Designing an antibody Fv against a Bacillaceae lipoyl-binding domain-containing protein

The surface this antibody covers is largely acidic. At its center is a loop in which an aspartate and two glutamates surround a tryptophan, and nearby segments add hydrophobic patches and more charged side chains. It belongs to a lipoyl-binding domain-containing protein from Bacillaceae.

The target sequence is: MTKLELITQEWMSQEIVTSPLYGTIEEVLIGTNQRVDEWEPLFIIKNLNGTFQQITVGISGILSKLNVSKNDQITPGFVMAHIIPDK

The starting Fv is: VH: QVQLVQSGGGLVQPGGSLRVSCAASGFTLTYRYMDWVRQAPGKGFEWVGRSTYSSGDYTTEYAASVRGRFTISRHTSEDLLYLELNTVKTEDTAVYFCARSLNTQRGDDIVPGTFNIWGQGTMVTVSS VL: DIQMTQSPSSVSASVGDRVIITCRASQGISNYLAWYQQKPGRAPRLLIYDASKLKSGVPSRFSGRGSGTEFTLTINSLQPEDFATYYCQQYDSDPWTFGGGTKVEIK

In silico complex, binder last:
């Protein structure tokens, strides 16, 4: 069985979610003012070779600012969202 | 508000069929792992099956007790998840819940973990 | 399959009491253990995940401990709204399995 695996990494400081790679936002899975659970997928990115990767965070909190929409192009280090962490 | 809203269910005779539906609200089912879990009256829970996204496609897994008889499917553009119960037996009588997983870290991998969002449940009664 | 054994099966307690519920796994499951609360006619509510992490919005009187095969849920200072049945669940190995439940009755 051939699979396209979604592989994710946390790429953020405690309050900022940044992109790890060049690509395009395929989906935005979270909204402003929504609760973020630990390791919850926030974005699906289509990278330059056409494979998909999920962006997650290893913290919980409230998503306070969302800087991207579906089809936006992103580069490494681009700030995609802000999270107010629980503690 | 993020929630799962279920519909369908009811009374069915042994050997019959029915479908339970689960609608996502406030989030999309796209790329998410979704599970079915059942609870027989007055009893604990049994995992029924999972719909996962892998390799550009949705795949399914089933508990041995229902494999070959139950089918999980999606209408992803409508954010709907289905459980089709076929060739039902009296032991299939239960409240059926759809659920979304809270992920967990296992080494370098992020995988489905516990159920942090549950539908309200749908009763299926299999009776002669 | 990993069997999950809960004890006690029920407990009667007064408001303000400390209640301890135990869950035992038939093999090591590391910390891949969750606790749920279920009230009659309702869906379960996730309380604790990864053995000891409190789900957001769950009161701090709930706590979880353990790893490997032995796990506990503690309710410190039981409240009237804590009348419910509590279940543990392992997610170390497929199929994911649940304990038989512990019914907490308020006297």
């Amino acid at each position: 069985m051939t699979k396209l695996e979604l592989i994710t990494q946390e790429w953020m400081s405690q309050e900022i979610v940044t992109s790890p790679l060049y690509g395009t936002i395929e989906e935005v899975l979270i909204g402003t003012n929504q609760r973020v659970d630990e390791w919850e997928p926030l974005f699906i990115i289509k990278n330059l070779n056409g494979t998909f990767q999920q962006i997650t965070v290893g913290i919980s909190g409230i998503l306070s600012k969302l800087n991207v929409s579906k089809n936006d192009q992103i580069t490494p280090g681009f700030v995609m969202a802000h999270i107010i962490p629980d503690k | 508000q993020v929630q799962l809203v279920q519909s369908g269910g009811g009374l069915v005779q042994p050997g019959g069929s029915l479908r339970v539906s689960c609608a996502a609200s406030g989030f999309t089912l796209t790329y998410r792992y979704m599970d079915w879990v059942r609870q027989a009256p007055g009893k604990g829970f049994e995992w029924v099956g999972r719909s996962t996204y892998s390799s550009g496609d949705y795949t399914t897994e089933y508990a041995a007790s229902v494999r070959g008889r139950f089918t999980i499917s999606r209408h992803t553009s409508e954010d709907l998840l289905y459980l089709e119960l076929n060739t039902v037996k009296t032991e299939d009588t239960a409240v059926y819940f759809c659920a979304r997983s809270l992920n967990t870290q296992r080494g370098d991998d992020i995988v489905p973990g516990t159920f942090n969002i549950w539908g309200q449940g749908t009763m299926v009664t299999v009776s002669s | 399959d990993i069997q999950m054994t809960q004890s006690p099966s029920s407990v009667s307690a007064s408001v303000g009491d400390r209640v301890i519920i135990t869950c035992r796994a038939s093999q090591g499951i590391s910390n891949y253990l969750a606790w749920y609360q279920q009230k009659p006619g309702r869906a379960p509510r996730l309380l604790i995940y990864d053995a000891s992490k409190l789900k957001s919005g769950v009161p701090s009187r709930f706590s979880g401990r353990g790893s490997g095969t032995e796990f506990t849920l503690t309710i410190n200072s039981l409240q009237p709204e804590d009348f419910a049945t509590y279940y543990c669940q392992q997610y170390d190995s497929d199929p994911w399995t649940f304990g038989g439940g512990t019914k907490v009755e308020i006297k």

All structures here are modeled, so every effect on binding is a prediction rather than a measurement. Binder residues are marked HC (heavy chain) or LC (light chain), and unmarked residues belong to the target. Numbering runs sequentially along each chain, without an antibody scheme.

At the start, HC Arg32 and HC Arg100 form salt bridges with Glu40, while LC Lys53 pairs with Glu38 and LC Lys55 with Asp37. HC Asn103, HC Gln105 and HC Ile110, all in CDR-H3, gather around Trp39, and HC Tyr31 rests on Glu27 and Ile44.

Given HC R100K and LC S56H, predicted binding of the first candidate rises sharply. HC Lys100 keeps the salt bridge to Glu40. In CDR-L2, LC His56 preserves the serine's hydrogen bond and packing with Arg35, and its bulkier side chain also reaches Asp86. The pose shifts, bringing HC Tyr31 onto Leu29 and separating LC Lys55 from Asp37. Either substitution could be responsible, and both carry forward in the running best.

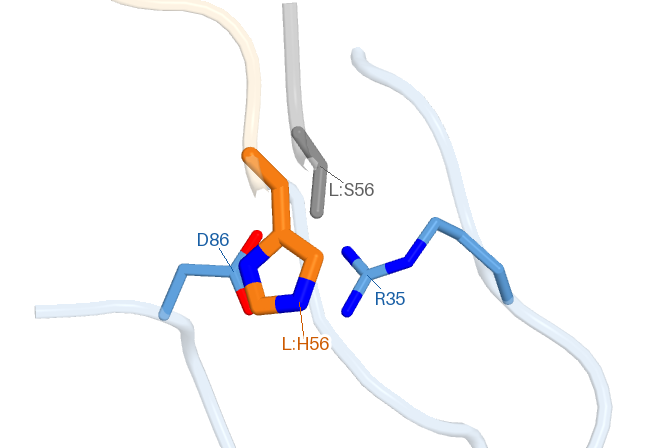
LC S56H is shown with the old side chain gray, the new one orange, and target Arg35 and Asp86 blue. Dashes in these pictures mark polar contacts in a single prediction; a bond that most other predictions lack is treated as absent in the text.

The candidate bearing HC I110L and LC H56S is predicted to engage the target less tightly than the running best does. HC Leu110 stays on Trp39 and adds Lys3 and Thr56, and LC Lys55 regains Asp37. LC Ser56, however, keeps only the hydrogen bond to Arg35. Losing the histidine's packing may outweigh those gains.

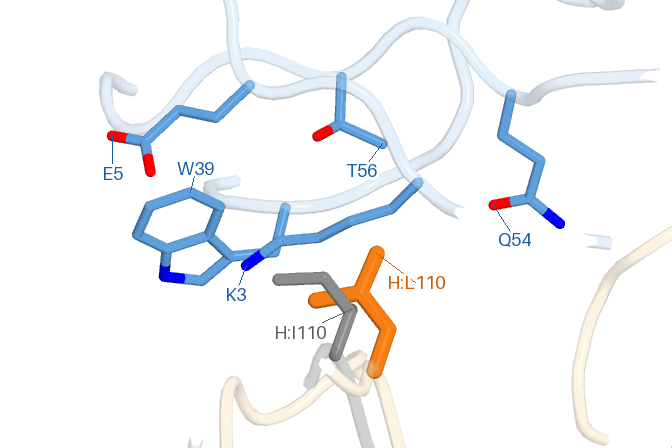
HC I110L is shown with target Lys3, Trp39 and Thr56.

The short version for HC R32D, Y33P, Y53F and S55A: likely much worse binding. No reliable pose emerges. HC Arg32, in CDR-H1, had held Glu40, Pro41 and the Leu29 backbone, whereas the other three positions had little or no contact. An aspartate facing Glu40 would plausibly be repelled, and the proline could also distort the loop.

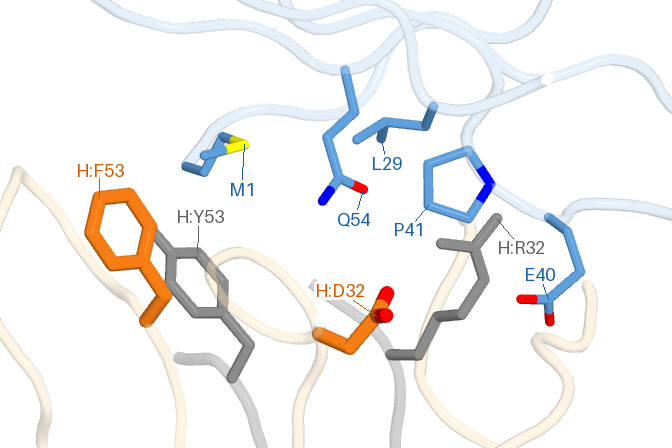
HC R32D and Y53F are shown with target Leu29, Glu40, Pro41 and Gln54.

For HC K100R and L102M with LC K53S and H56S, the predicted call is greatly reduced binding. This candidate undoes both accepted substitutions, replaces the leucine lying against Asp37 and removes the charge paired with Glu38. Its placement is uncertain, so a cumulative weakening along the acidic loop is only an inference.

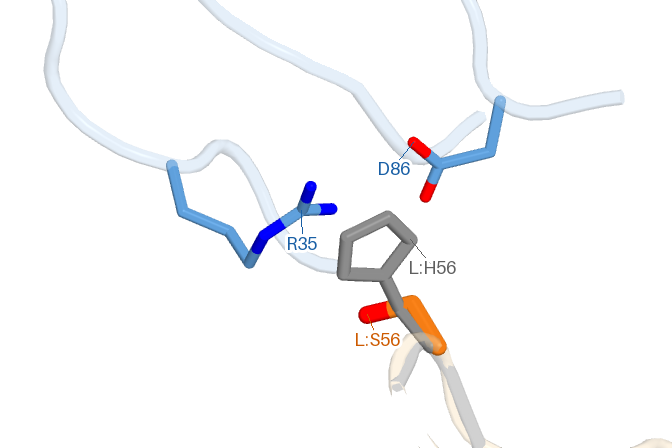
LC H56S, laid onto the earlier design's pose, is shown with target Arg35 and Asp86.

Against the running best, the candidate with HC S101Y and I110L loses on predicted affinity. HC Ser101 only grazed Glu40, and the tyrosine finds no steady partner, while HC Leu110 touches Trp39 and Thr56. In the shifted pose, HC Tyr31 trades Leu29 for Glu26, and LC Tyr49 stops packing against Glu38. The bulky new ring may displace CDR-H3.

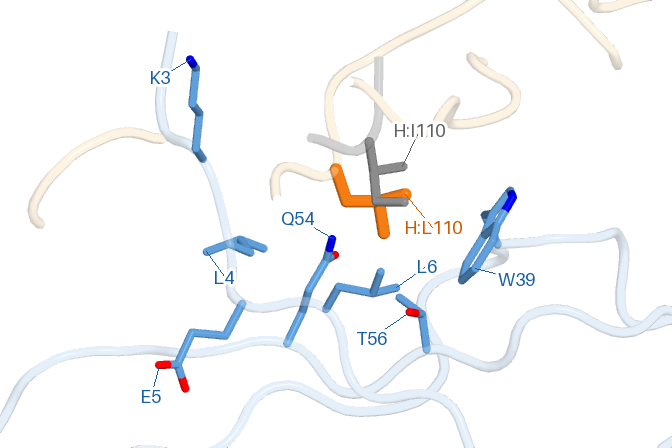
HC I110L is shown with target Lys3, Glu5, Trp39 and Thr56.

HC N103P with LC H56S is predicted to be strongly unfavorable for binding. The proline lies against Trp39 and Glu40 but cannot replace the asparagine's hydrogen bond to the Trp39 backbone. LC Ser56 again gives up packing on Arg35 and Asp86. That reversion accompanied a smaller loss when paired with HC I110L, which suggests that the hydrogen bond matters.

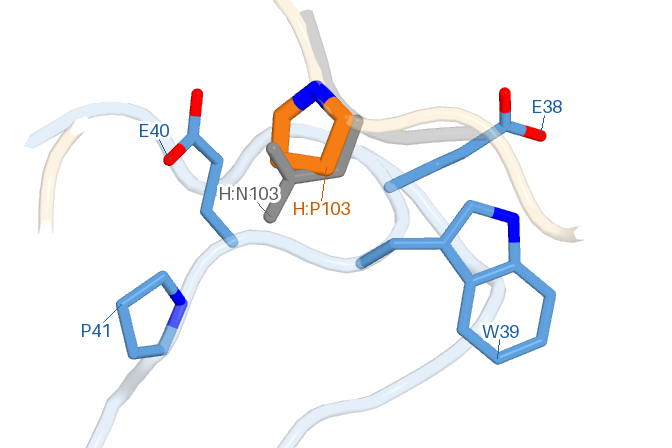
HC N103P is shown with target Glu38, Trp39, Glu40 and Pro41.

Given HC K100R, N103L and I110L with LC H56S, predicted binding drops steeply, and the model cannot place the Fv with confidence. HC Leu103 has no polar side-chain group to offer the Trp39 backbone. That may contribute, although its effect cannot be separated from the other substitutions.

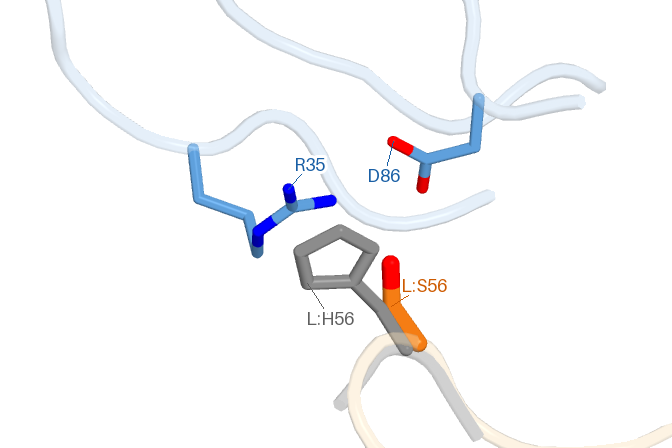
LC H56S is shown near target Arg35 and Asp86, with the variant laid onto the earlier design's pose.

The candidate bearing HC T28L and N103A is expected to bind far less tightly than the running best. HC Leu28 merely exchanges a glancing contact with Leu29 for one with Val28. HC Ala103 packs against Trp39 and Glu40 and bonds to Glu40 through its own backbone, but the hydrogen bond to the Trp39 backbone disappears. Again, packing seems a poor replacement for it.

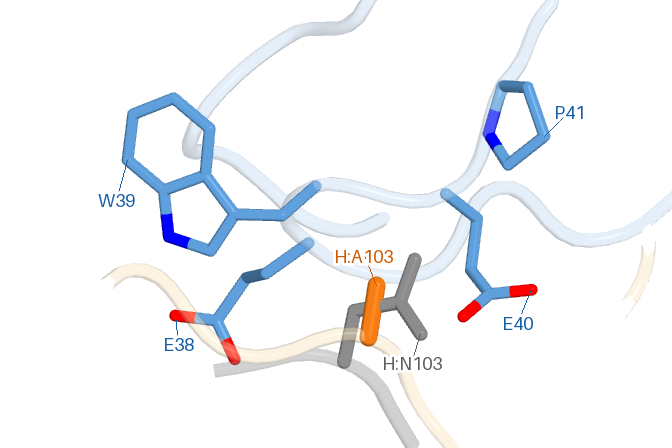
HC N103A is shown with target Glu38, Trp39, Glu40 and Pro41.

The short version for HC T52E, N103S, Q105K and I110F: likely better binding. Small and polar, HC Ser103 keeps the Trp39 contacts, including the backbone bond, and adds hydrogen bonds to Lys3 and Glu40. HC Lys105 still lies along Trp39 while its charge reaches Glu5, and the HC Phe110 ring covers Lys3 as well as Trp39. HC position 52 makes no steady contact before or after. Elsewhere, HC Tyr31 gains a hydrogen bond to Glu27 and HC Thr28 settles on Leu29, while LC Lys53 loses Glu38. All four substitutions enter the running best, with no way to divide the credit.

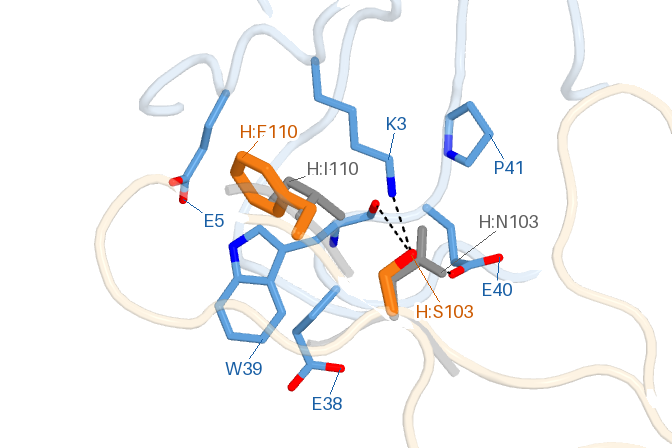
HC N103S and I110F are shown with target Lys3, Glu5, Trp39 and Glu40.

For HC K100R and S103P, the predicted call is reduced binding. HC Arg100 pairs with Asp37 instead of Glu40, and HC Pro103 keeps the Trp39 packing but none of the serine's hydrogen bonds. CDR-H1 also loosens from Glu27 and Leu29. New contacts, including a hydrogen bond from HC Tyr33 to Lys3, apparently do not compensate.

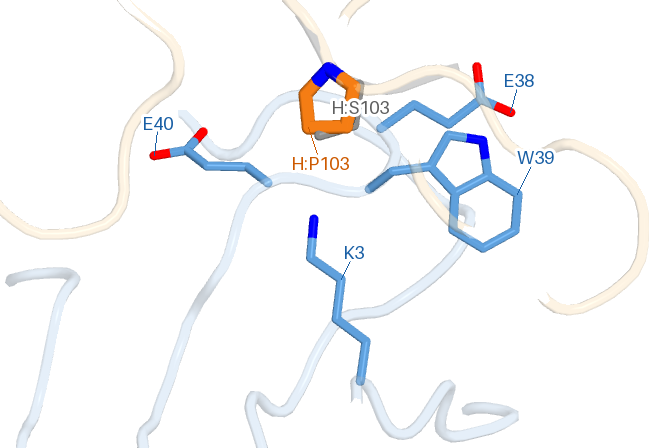
HC S103P is shown with target Lys3, Glu38, Trp39 and Glu40.

Against the running best, the candidate with HC Y33R and L102I loses heavily on predicted affinity and has no dependable pose. HC Tyr33 sat just within reach of Lys3, so an arginine there may meet a like charge. HC Leu102 lay against Asp37 and Glu40, where isoleucine, which branches closer to the backbone, may fit poorly.

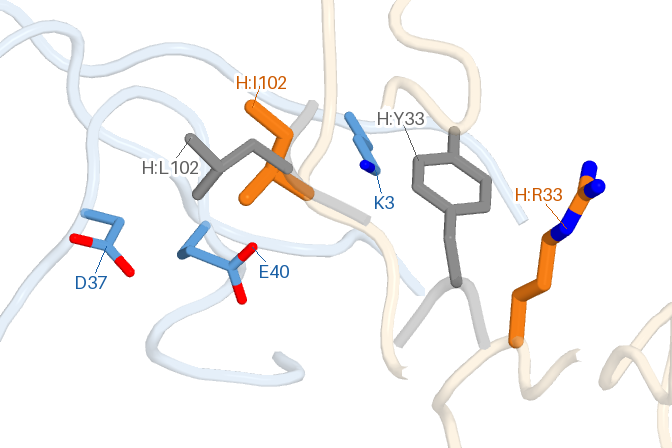
HC L102I and Y33R are shown with target Lys3, Asp37 and Glu40.

Combining HC R32K, Y53P and K100D with LC Y49V is predicted to be very unfavorable for binding. No convincing complex forms in the model. Both salt-bridge partners of Glu40 change, one to a negative charge that probably repels it. The ring that rested on Met1 is also gone, as is the LC Tyr49 side chain that hydrogen-bonded to Glu38.

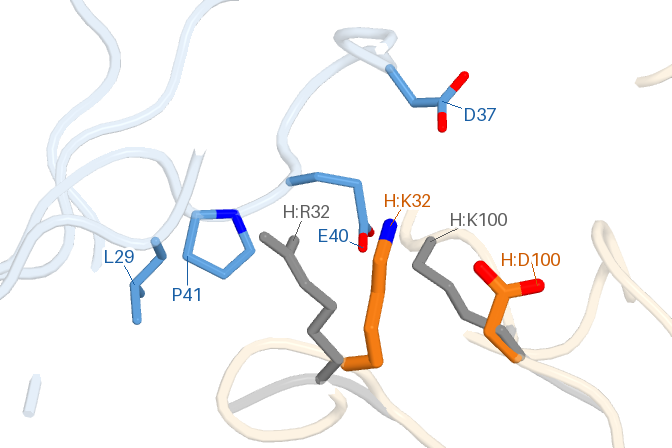
HC R32K and K100D, laid onto the earlier design's pose, are shown with target Leu29, Asp37, Glu40 and Pro41.

Given HC S103P and K105Q, predicted binding falls sharply. HC Pro103 rests against Trp39 and Glu40 but forfeits the serine's hydrogen bonds to both of them and to Lys3. Neutral HC Gln105 loses the salt bridge to Glu5 and now only brushes Trp39. Although HC Phe110 reaches Glu5, that packing seems too little to offset the missing polar contacts.

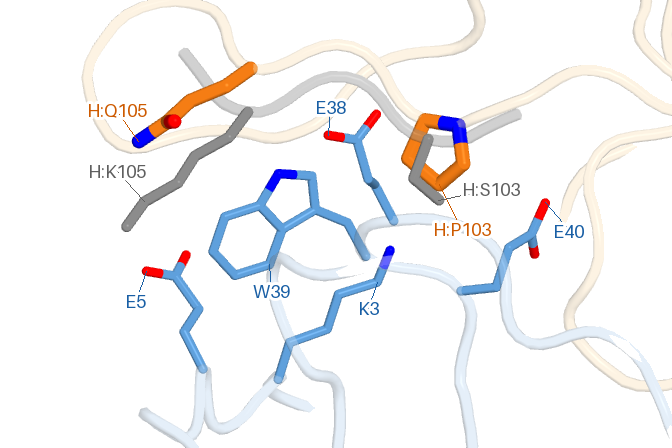
HC S103P and K105Q are shown with target Lys3, Glu5, Trp39 and Glu40.

The candidate bearing HC Y31F and Y33P is predicted to engage the target much less tightly than the running best does. HC Phe31 stays on Met1 and Ile44, but it lacks the hydroxyl that bonded to Glu27 and no longer covers Leu29. HC Pro33 gives up a faint contact with Lys3, and HC Thr28 and HC Thr30 stop packing against Leu29. The missing hydroxyl, a proline-induced change in loop shape, or both may loosen CDR-H1.

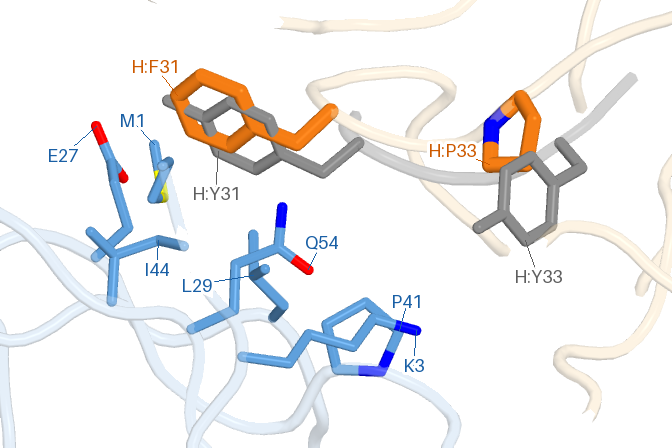
HC Y31F and Y33P are shown with target Met1, Lys3, Glu27, Leu29 and Ile44.

The short version for HC R32Y and Y53G: much worse predicted binding. The pose is unresolved. HC Arg32 had paired with Glu40 while hydrogen-bonding to the backbones of Leu29 and Pro41, a combination that neutral tyrosine cannot supply. In CDR-H2, glycine leaves no side chain to cover Met1. Either loss could matter.

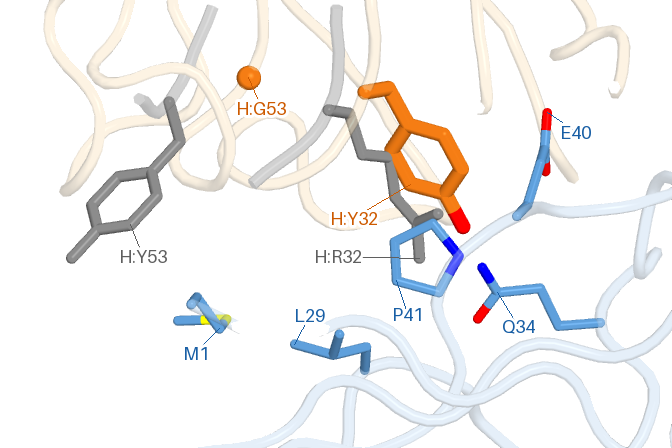
HC R32Y and Y53G are shown with target Met1, Leu29, Glu40 and Pro41.

For HC Y53N and S103N, the predicted call is greatly reduced binding. HC Asn53 makes no lasting contact where the tyrosine ring lay on hydrophobic Met1. HC Asn103 keeps the Trp39 contacts and its own backbone bond to Glu40, but lacks the serine's side-chain bonds to Lys3 and Glu40. The pose shifts, and CDR-H1 loses much of its hold on Leu29. These losses appear to outweigh new salt bridges from HC Lys105 to Glu10 and from LC Lys53 to Glu38.

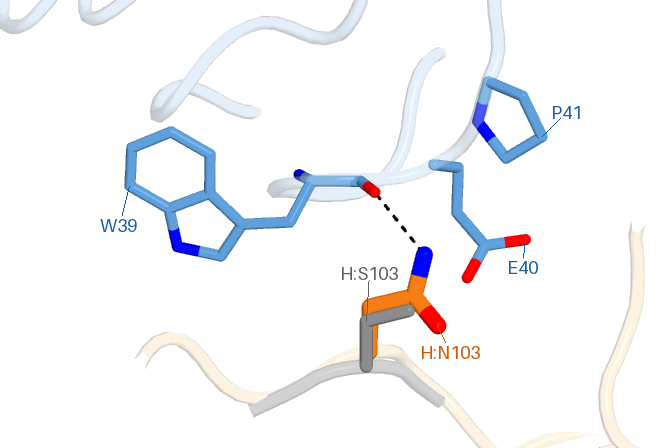
HC S103N is shown with target Trp39, Glu40 and Pro41, with the old binder laid onto the new pose.

Against the running best, the candidate with HC T30S and S101G wins on predicted affinity. HC Ser30 only skims Leu29, against which the threonine had packed, and HC Gly101 grazes Glu40 just as the serine did. The contacts do not explain the gain, though smaller residues might let CDR-H1 and CDR-H3 settle with less strain. Both substitutions are kept.

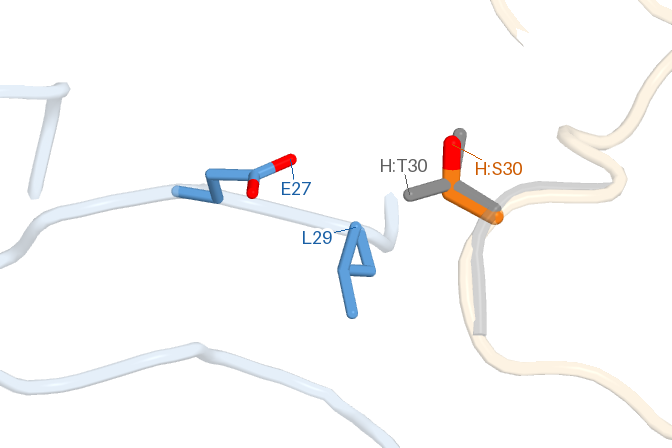
HC T30S is shown with target Glu27 and Leu29.

That candidate is the best overall, with a confidently modeled interface and far better predicted binding than the starting Fv. It carries HC T30S, T52E, R100K, S101G, N103S, Q105K and I110F, together with LC S56H.

Its sequence is: VH: QVQLVQSGGGLVQPGGSLRVSCAASGFTLSYRYMDWVRQAPGKGFEWVGRSEYSSGDYTTEYAASVRGRFTISRHTSEDLLYLELNTVKTEDTAVYFCAKGLSTKRGDDFVPGTFNIWGQGTMVTVSS VL: DIQMTQSPSSVSASVGDRVIITCRASQGISNYLAWYQQKPGRAPRLLIYDASKLKHGVPSRFSGRGSGTEFTLTINSLQPEDFATYYCQQYDSDPWTFGGGTKVEIK

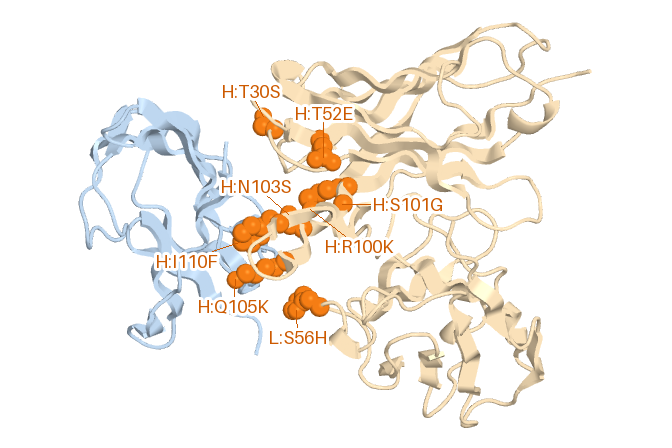
The whole final complex is shown with the target pale blue, the binder pale orange, and side chains that differ from the start as orange spheres.

The predictions favor a binder built around Trp39 and Glu40. Glu40 takes positive charges from HC Arg32 and HC Lys100. HC position 103 suits a small polar side chain, with serine bonding to Lys3, Glu40 and the Trp39 backbone. Trp39 is also covered by aromatic HC Phe110 and by HC Lys105, whose charge extends to Glu5.

Around that center, the models favor HC Tyr31, with its ring on Met1, Leu29 and Ile44 and its hydroxyl at Glu27, and HC Tyr53 on Met1. HC Leu102 and HC Asn116 meet Asp37, LC Tyr49 bonds to Glu38, and LC His56 spans Arg35 and Asp86.

The predictions argue against negative charges facing Glu40, side chains at HC position 103 that cannot hydrogen-bond, proline at HC position 33 and bulk at HC position 101. Because every candidate changes several residues at once, each of these preferences is inferred from combinations.